The target is a guanylate kinase-like domain-containing protein from the Patescibacteria group.

Target sequence: MANNLFIISGPSGAGKDSVIRGLKKILPIKQLITTVSRPIRAGERQGRPYYFITKKQFKKNIKLNKFFEYDLHYNNYYGLTYQEINKTKGSKKIFYWQAEYQGVITAKKKRPEIIAIFINSPLKILIARMRQRETKMDEKIFKQRVNDTKEWLKHLAIYDYVVNNKQGKLDQTIKKVANIIRKNQKSIIDKK

Starting binder: MRVEDVVDVKLFRKREDGRTRPYFAFLGRDGSPLAYLRLDLDLDDPEDRESLREYLEILEEALR

A model of the two together, with the target as the first chain:
């Protein structure tokens, strides 16, 4: 079925943020704001890019059933609230958020019509980018990160689309993702 | 579809837009397809053939 609700997913280093920045220039996409338990970083503020709460408050909100989906990633919680996803009811605008594969599993179970797009790069490129960013990284942590990246690929069956973000081809990747979004949105319109 | 319901993966390909594109069919216990996934690859490109081998290797390991 056609849908206006999208998840952008994929491993660290695959270029998801660069693809999203490009999409915003050519499509009227709206971000649903994820709630996170990690600390605010330099350049961030409440509601941009996330709602920041404590782990204690996050766990309380889980118990109160406030999350549509959530996951635990590197000792911090990430989740999309029902308050956020309910903003999409009755709207024909294009909405998206980012989630890890655990959150995608939960979201697709609850609403199979959500379109999940996996942004990938070849494994050897992802590994090379990890080494470039953190040349002094402990080898045990590095191996864990490589295994985490492979774990993402084992969950490919949950996604509706895979888009390979090839080195030097970001514009092509942006166009491919935009075409996926337009195609799925157009199918809703064509049902009329 | 649940990931745990998938017991096998089958590769097939289609000629699309002048290119040969690979797809996965994710199969359930009764052999019926639960989902289809179009891979963003062009099998006329050797680099994309190598990427397909990576996907197959990882997926087959995961389904054992």
């Amino acid at each position: 079925m056609a849908n206006n609700l999208f998840i952008i997913s994929g491993p660290s280093g695959a270029g998801k943020d660069s693809v999203i920045r490009g999409l915003k220039k050519i499509l009227p996409i709206k971000q649903l704001i994820t709630t996170v338990s990690r600390p605010i970083r330099a350049g961030e503020r409440q509601g941009r890019p996330y709602y920041f709460i404590t782990k204690k408050q996050f766990k309380k909100n889980i118990k109160l059933n406030k999350f549509f989906e959530y996951d635990l990633h590197y000792n911090n919680y990430y989740g999309l609230t029902y308050q956020e996803i309910n903003k999409t009811k009755g709207s024909k605008k294009i909405f998206y958020w980012q989630a890890e594969y655990q959150g995608v599993i939960t979201a697709k179970k609850k609403r199979p019509e959500i379109i999940a797009i996996f942004i990938n790069s070849p494994l050897k490129i992802l590994i090379a980018r990890m080494r470039q960013r953190e040349t002094k990284m402990d080898e045990k942590i590095f191996k864990q990160r490589v295994n985490d990246t492979k774990e993402w690929l084992k969950h490919l069956a949950i996604y509706d689309y895979v888009v390979n973000n090839k080195q030097g081809k970001l514009d092509q990747t942006i166009k491919k993702v935009a075409n996926i979004i337009r195609k799925n949105q157009k199918s809703i319109i064509d049902k009329k | 579809m649940r990931v745990e319901d998938v017991v096998d993966v089958k590769l097939f390909r289609k000629r699309e837009d002048g290119r040969t594109r690979p797809y996965f069919a994710f199969l359930g216990r009764d052999g019926s397809p639960l989902a289809y996934l179009r891979l963003d690859l062009d099998l006329d490109d050797p680099e994309d053939r190598e990427s397909l081998r990576e996907y197959l290797e990882i997926l087959e390991e995961a389904l054992r």

All structures and outcomes here are computed predictions, untested by experiment.

## Step 1: Position 48

In the starting binder, the first baseline, helix residue Asp48 forms a salt bridge with the target's Lys166. What does glutamate in place of Asp48 do?

Prediction: The replacement is predicted to be strongly deleterious, and the baseline stands. The binder can no longer be placed reliably on the target. Glutamate keeps the charge and is only a little longer, so the cause is unclear.

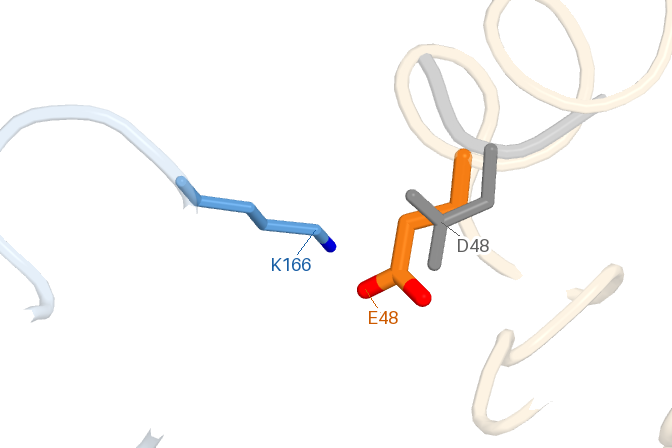
Glutamate (orange) in place of the binder's Asp48 (gray), overlaid on the baseline pose, with target Lys166 (blue). Throughout, dashed lines are the polar contacts of just the one model drawn; the text follows the consensus of the predictions, so the two can differ.

## Step 2: Positions 37 and 54

Leu37, on the binder's third strand, rests against target Leu156, Tyr161 and Val162, while helix residue Glu54 grazes target Pro122 and Leu123. What follows from valine in place of Leu37 and aspartate in place of Glu54?

Prediction: The pair is predicted to be beneficial and enters the baseline. Val37 meets target Ala157, Tyr159 and Tyr161, and its neighbour Arg38 gains a backbone hydrogen bond to target Asp160. Binder Asp17 pairs with target Lys183, though binder Asp40 loses its bonds to target Asn164 and Lys176. Valine favors strands and may help this one settle against the target, but neither replacement is tested alone.

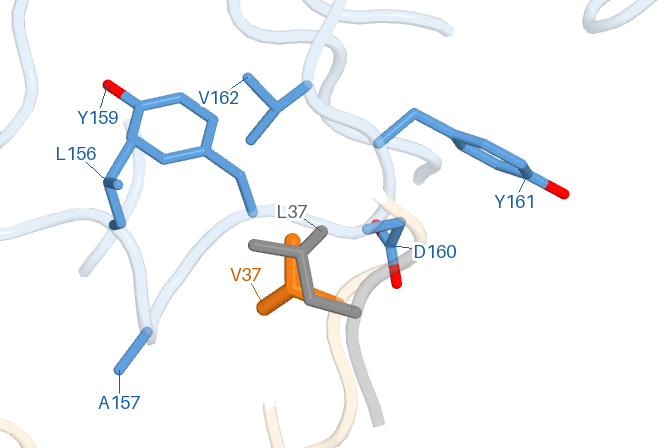
Valine in place of Leu37, with target Leu156, Ala157 and Tyr159 to Val162.

## Step 3: Position 55

Tyr55, on the binder's helix, hydrogen-bonds to target Asn120 and Asn164 and lies against Leu153, Leu156 and Val162. How does leucine in place of Tyr55 fare?

Prediction: A strongly deleterious effect is predicted, with no dependable bound arrangement. Leucine remains hydrophobic, but it probably misses both the reach of the ring and the hydrogen bonding of the hydroxyl. Tyr55 stays.

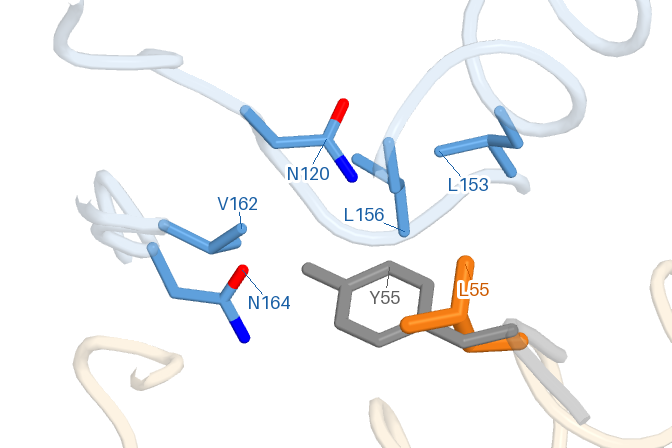
Leucine in place of Tyr55, overlaid on the baseline pose, with target Asn120, Leu153, Leu156, Val162 and Asn164.

## Step 4: Position 40

The binder's loop residue Asp40 shares a backbone hydrogen bond with target Val162 and touches Val163. What comes of glutamate in place of Asp40?

Prediction: This is predicted to be beneficial, and it is carried forward. Glu40 keeps those contacts, reaches target Ile180 and adds a hydrogen bond from its backbone to target Lys176. The longer, flexible side chain may cover this nonpolar patch better while leaving its charge exposed to water.

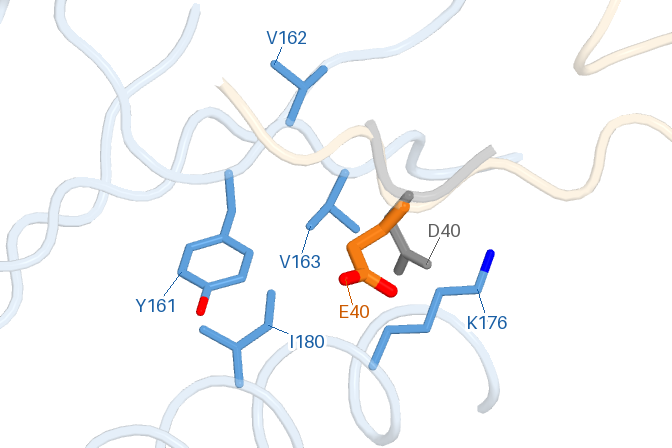
Glutamate in place of Asp40, with target Val162, Val163, Lys176 and Ile180.

## Step 5: Position 3

Near the binder's N-terminus, Val3 leans on target His155. What does leucine in place of Val3 bring?

Prediction: Leucine is predicted to be beneficial and joins the baseline. It touches target Ile158 as well as His155, and binder Asp48 gains a hydrogen bond to target Asn164. The added reach toward a hydrophobic partner is a likely reason.

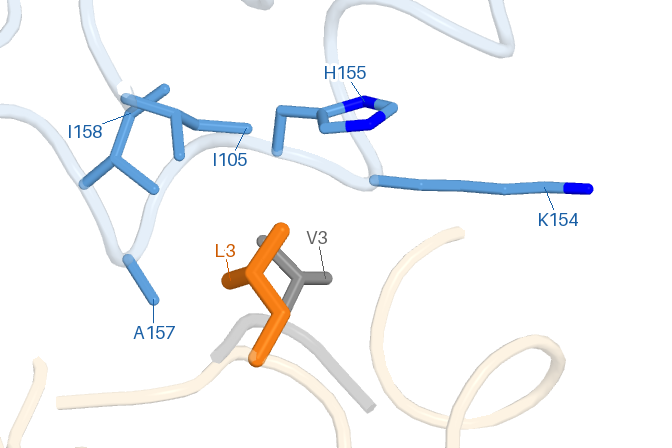
Leucine in place of Val3, with target His155, Ile158 and nearby residues.

## Step 6: Positions 38 and 55

The binder's Arg38 pairs its backbone with target Asp160 and Val162 and lies on Tyr161, close to the like charge of Lys183. Binder Tyr55 hydrogen-bonds to target Asn120 and Asn164. What happens with lysine in place of Arg38 and phenylalanine in place of Tyr55?

Prediction: Together they are predicted to be strongly deleterious and are dropped. No trustworthy complex emerges. Loss of the tyrosine hydroxyl would fit with step 3, although the lysine may share the blame.

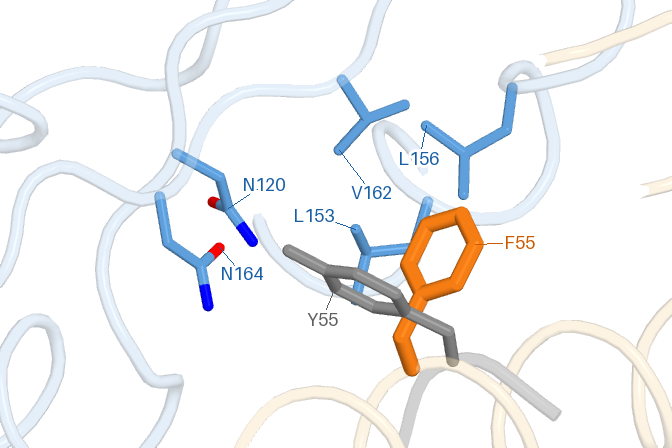
Phenylalanine in place of Tyr55, overlaid on the baseline pose, with target Asn120, Asn164 and nearby residues.

## Step 7: Position 40

The binder's Glu40 touches target Val163 and Ile180, and its backbone bonds to Val162 and Lys176. How does tryptophan in place of Glu40 compare?

Prediction: Tryptophan is predicted to be deleterious, so Glu40 remains. The ring spreads over target Tyr161, Val163, Lys176 and Ile180, but binder Val37 loses touch with Tyr161. The bulky group may gain its contacts at the expense of the adjoining strand's fit.

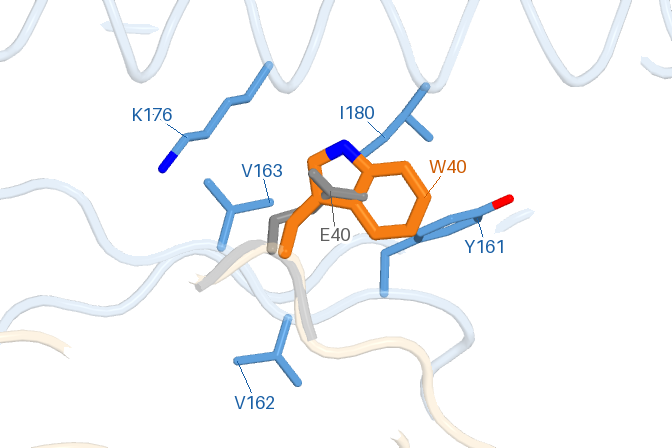
Tryptophan in place of Glu40, with target Tyr161, Val163, Lys176 and Ile180.

## Step 8: Position 26

Phe26, on the binder's second strand, covers target Leu156 and Ala157. What is the effect of methionine in place of Phe26?

Prediction: It is predicted to be strongly deleterious and is not kept. Met26 holds on to Ala157 alone, and binder Val37 parts from target Tyr159 and Tyr161. The rigid ring probably both fills this hydrophobic spot and braces the third strand.

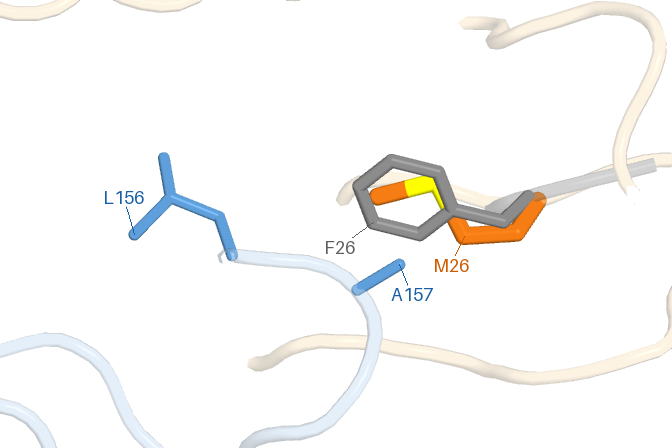
Methionine in place of Phe26, with target Leu156 and Ala157.

## Step 9: Positions 26 and 59

With Phe26 on target Leu156 and Ala157, the binder's helix sets Leu59 against target Lys154. What about arginine in place of Phe26 and isoleucine in place of Leu59?

Prediction: The combination is predicted to be strongly deleterious, leaving the baseline as it is. Arg26 bonds to the backbone of target Ala157 and Tyr159 and forms a salt bridge with Asp160, but leaves Leu156, which binder Ile59 now touches. Polar contacts seem a poor trade for the ring, though the two replacements cannot be separated.

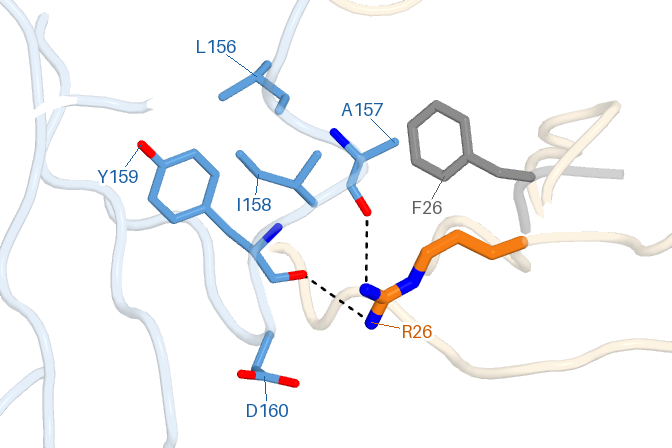
Arginine in place of Phe26, with target Leu156 to Asp160.

## Step 10: Positions 24 and 41

The binder's strand residue Phe24 brushes target Leu156, and its loop residue Leu41 contacts target Asn164. What results from methionine in place of Phe24 and tyrosine in place of Leu41?

Prediction: The predicted effect is strongly deleterious, and both are set aside. Met24 settles on target Leu156 and Tyr41 adds target Val162. However, binder Glu47 loses target Pro122 and Lys166, and binder Ser51 loses its hydrogen bond to Asn164. One or both replacements may displace the start of the helix.

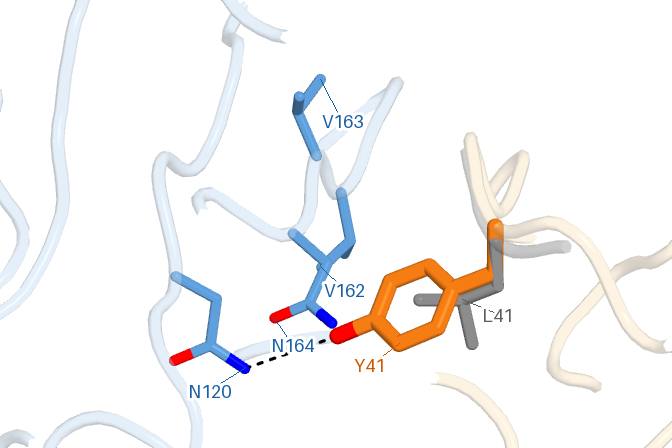
Tyrosine in place of Leu41, with target Asn120 and Val162 to Asn164.

## Step 11: Positions 35 and 50

Ala35, on the binder's third strand, just reaches target Ala157, while helix residue Glu50 forms a salt bridge with target Lys124. What do glutamine in place of Ala35 and tryptophan in place of Glu50 do?

Prediction: They are predicted to be neutral and are not adopted. Gln35 bonds to the backbone of target Tyr159, while Trp50 finds no lasting partner. A gain may offset a loss, or neither contact may matter much.

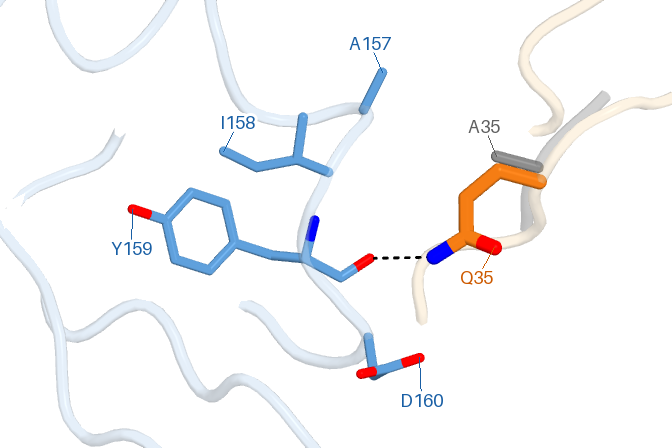
Glutamine in place of Ala35, with target Ala157 to Asp160.

## Step 12: Position 17

Asp17, in a binder loop, forms a salt bridge with target Lys183. How does glutamate in place of Asp17 turn out?

Prediction: A neutral result is predicted, and Asp17 stays. Glu17 only skims the lysine, which suggests that this salt bridge contributes little.

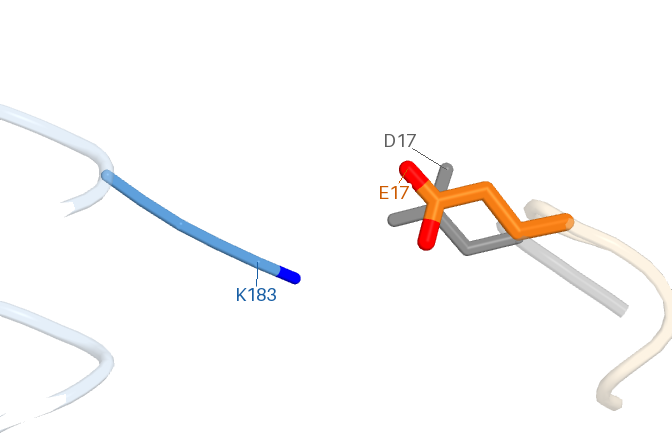
Glutamate in place of Asp17, with target Lys183.

## Step 13: Position 1

The binder's Met1 sits against target Ala157. What happens with leucine in place of Met1?

Prediction: The replacement is predicted to be neutral, so the baseline keeps Met1. Leu1 also reaches target Ile158, while binder Tyr55 loses target Leu156. Either hydrophobic side chain appears to serve at this chain end.

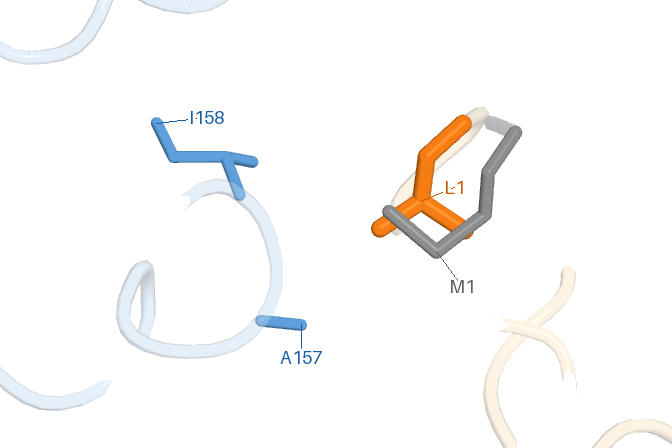
Leucine in place of Met1, with target Ala157 and Ile158.

## Step 14: Positions 21 and 54

Arg21, on the binder's second strand, has no persistent contact with the target, and helix residue Asp54 grazes target Leu123. What follows from tyrosine in place of Arg21 and glutamate in place of Asp54?

Prediction: This pair is predicted to be beneficial, giving a new baseline. Glu54, the starting residue restored, lies against target Leu123 and hydrogen-bonds to the backbone of Leu123 and Lys124. Its extra length plausibly brings the carboxylate within range. Tyr21 finds no regular target partner, but an indirect contribution cannot be excluded.

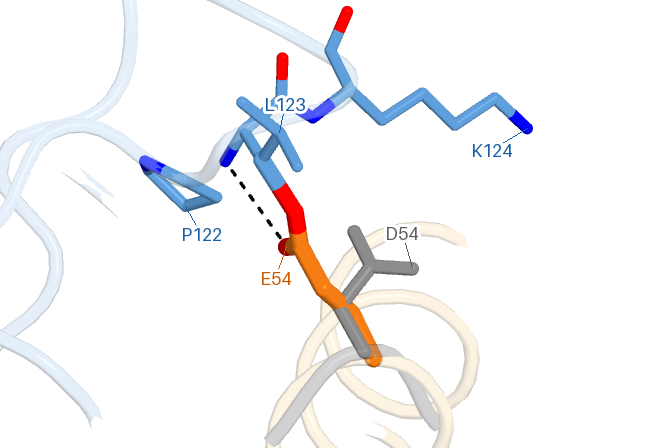
Glutamate in place of Asp54, with target Pro122, Leu123 and Lys124.

## Step 15: Positions 40 and 59

The binder's Glu40 now lies on target Val162, Val163 and Ile180, while its Leu59 lightly touches target Leu153, Lys154 and Leu156. How do histidine in place of Glu40 and lysine in place of Leu59 fare?

Prediction: They are predicted to be strongly deleterious and are discarded. The binder's position becomes too uncertain to read contacts from. A ring at position 40 may fit poorly, as in step 7, or a charge at 59 may disturb hydrophobic packing.

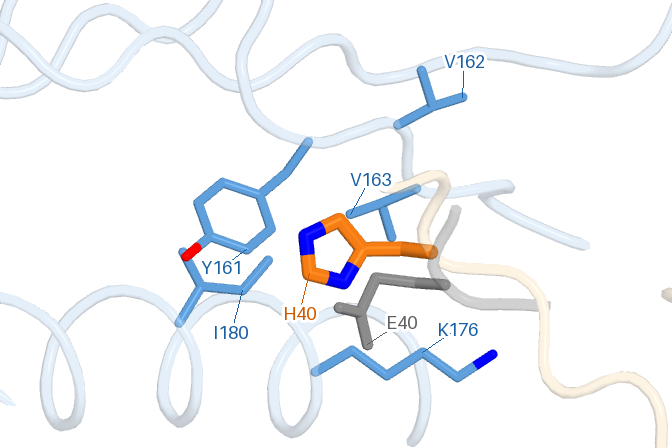
Histidine in place of Glu40, overlaid on the baseline pose, with target Val162, Val163, Lys176 and Ile180.

## Step 16: Position 37

The binder's Val37 nestles among target Ala157, Tyr159 and Tyr161. What does isoleucine in place of Val37 bring?

Prediction: Isoleucine is predicted to be deleterious, and valine stays. Ile37 touches target Leu156 and Tyr159 to Val162 but leaves Ala157, and binder Glu54 loses its bond to target Lys124. Both side chains favor strands, so the extra bulk is the likelier problem.

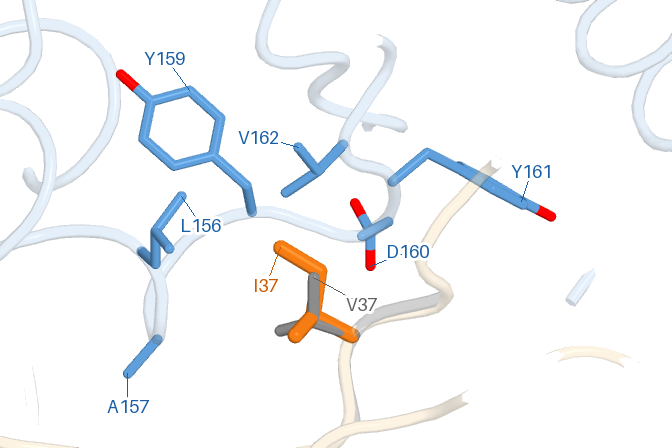
Isoleucine in place of Val37, with target Leu156, Ala157 and Tyr159 to Val162.

## Step 17: Position 48

The binder's Asp48 still forms its salt bridge with target Lys166. What does glutamate in place of Asp48 do on the present baseline?

Prediction: Here it is predicted to be neutral, and Asp48 is retained. Glu48 pairs with both Lys166 and Lys176 of the target, to no net benefit. The contrast with step 1 suggests that the surrounding interface has become more tolerant.

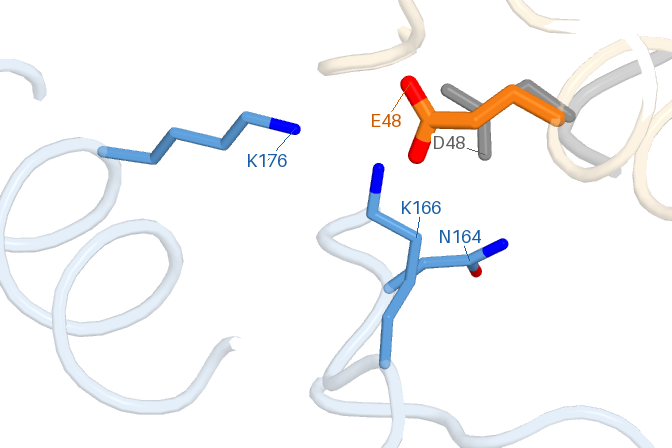
Glutamate in place of Asp48, with target Asn164, Lys166 and Lys176.

## What the target wants

The best design is the baseline from step 14: MRLEDVVDVKLFRKREDGRTYPYFAFLGRDGSPLAYVRLELDLDDPEDRESLREYLEILEEALR

It has leucine in place of Val3, tyrosine in place of Arg21, valine in place of Leu37 and glutamate in place of Asp40. Together these are predicted to be strongly beneficial relative to the start, with a confidently modelled interface.

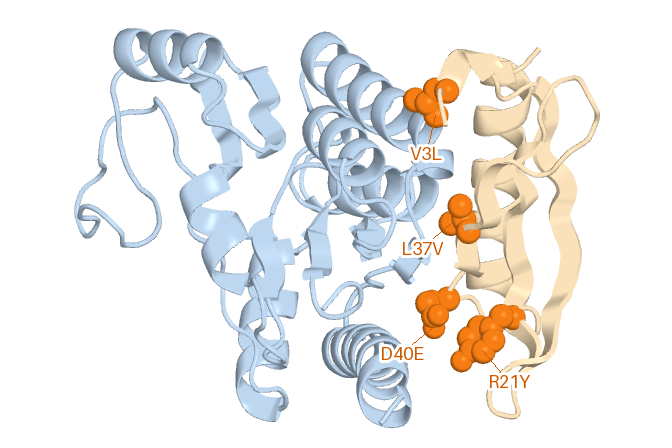
The final complex, with the target pale blue, the binder pale orange and side chains that differ from the start as orange spheres.

The predictions favor a binder whose backbone at positions 38 and 40 pairs with target Asp160 and Val162. Beside this pairing they favor closely fitted hydrophobic side chains: a compact valine at 37, a phenylalanine at 26 over target Leu156 and Ala157, and a leucine at 3 reaching target Ile158. A flexible glutamate at 40 suits target Val163 and Ile180.

On the binder's helix, they favor tyrosine at 55, bonded to target Asn120 and Asn164, and probably glutamate at 54, reaching the backbone of target Leu123 and Lys124. Aspartate at 48 is the safer partner for target Lys166, while binder positions 1 and 17 tolerate similar residues.

The predictions argue against giving up Phe26 or Tyr55 and against adding bulk at 37 or a large ring at 40. Extra contacts at one position are no assurance of improvement, especially when other parts of the binder lose theirs.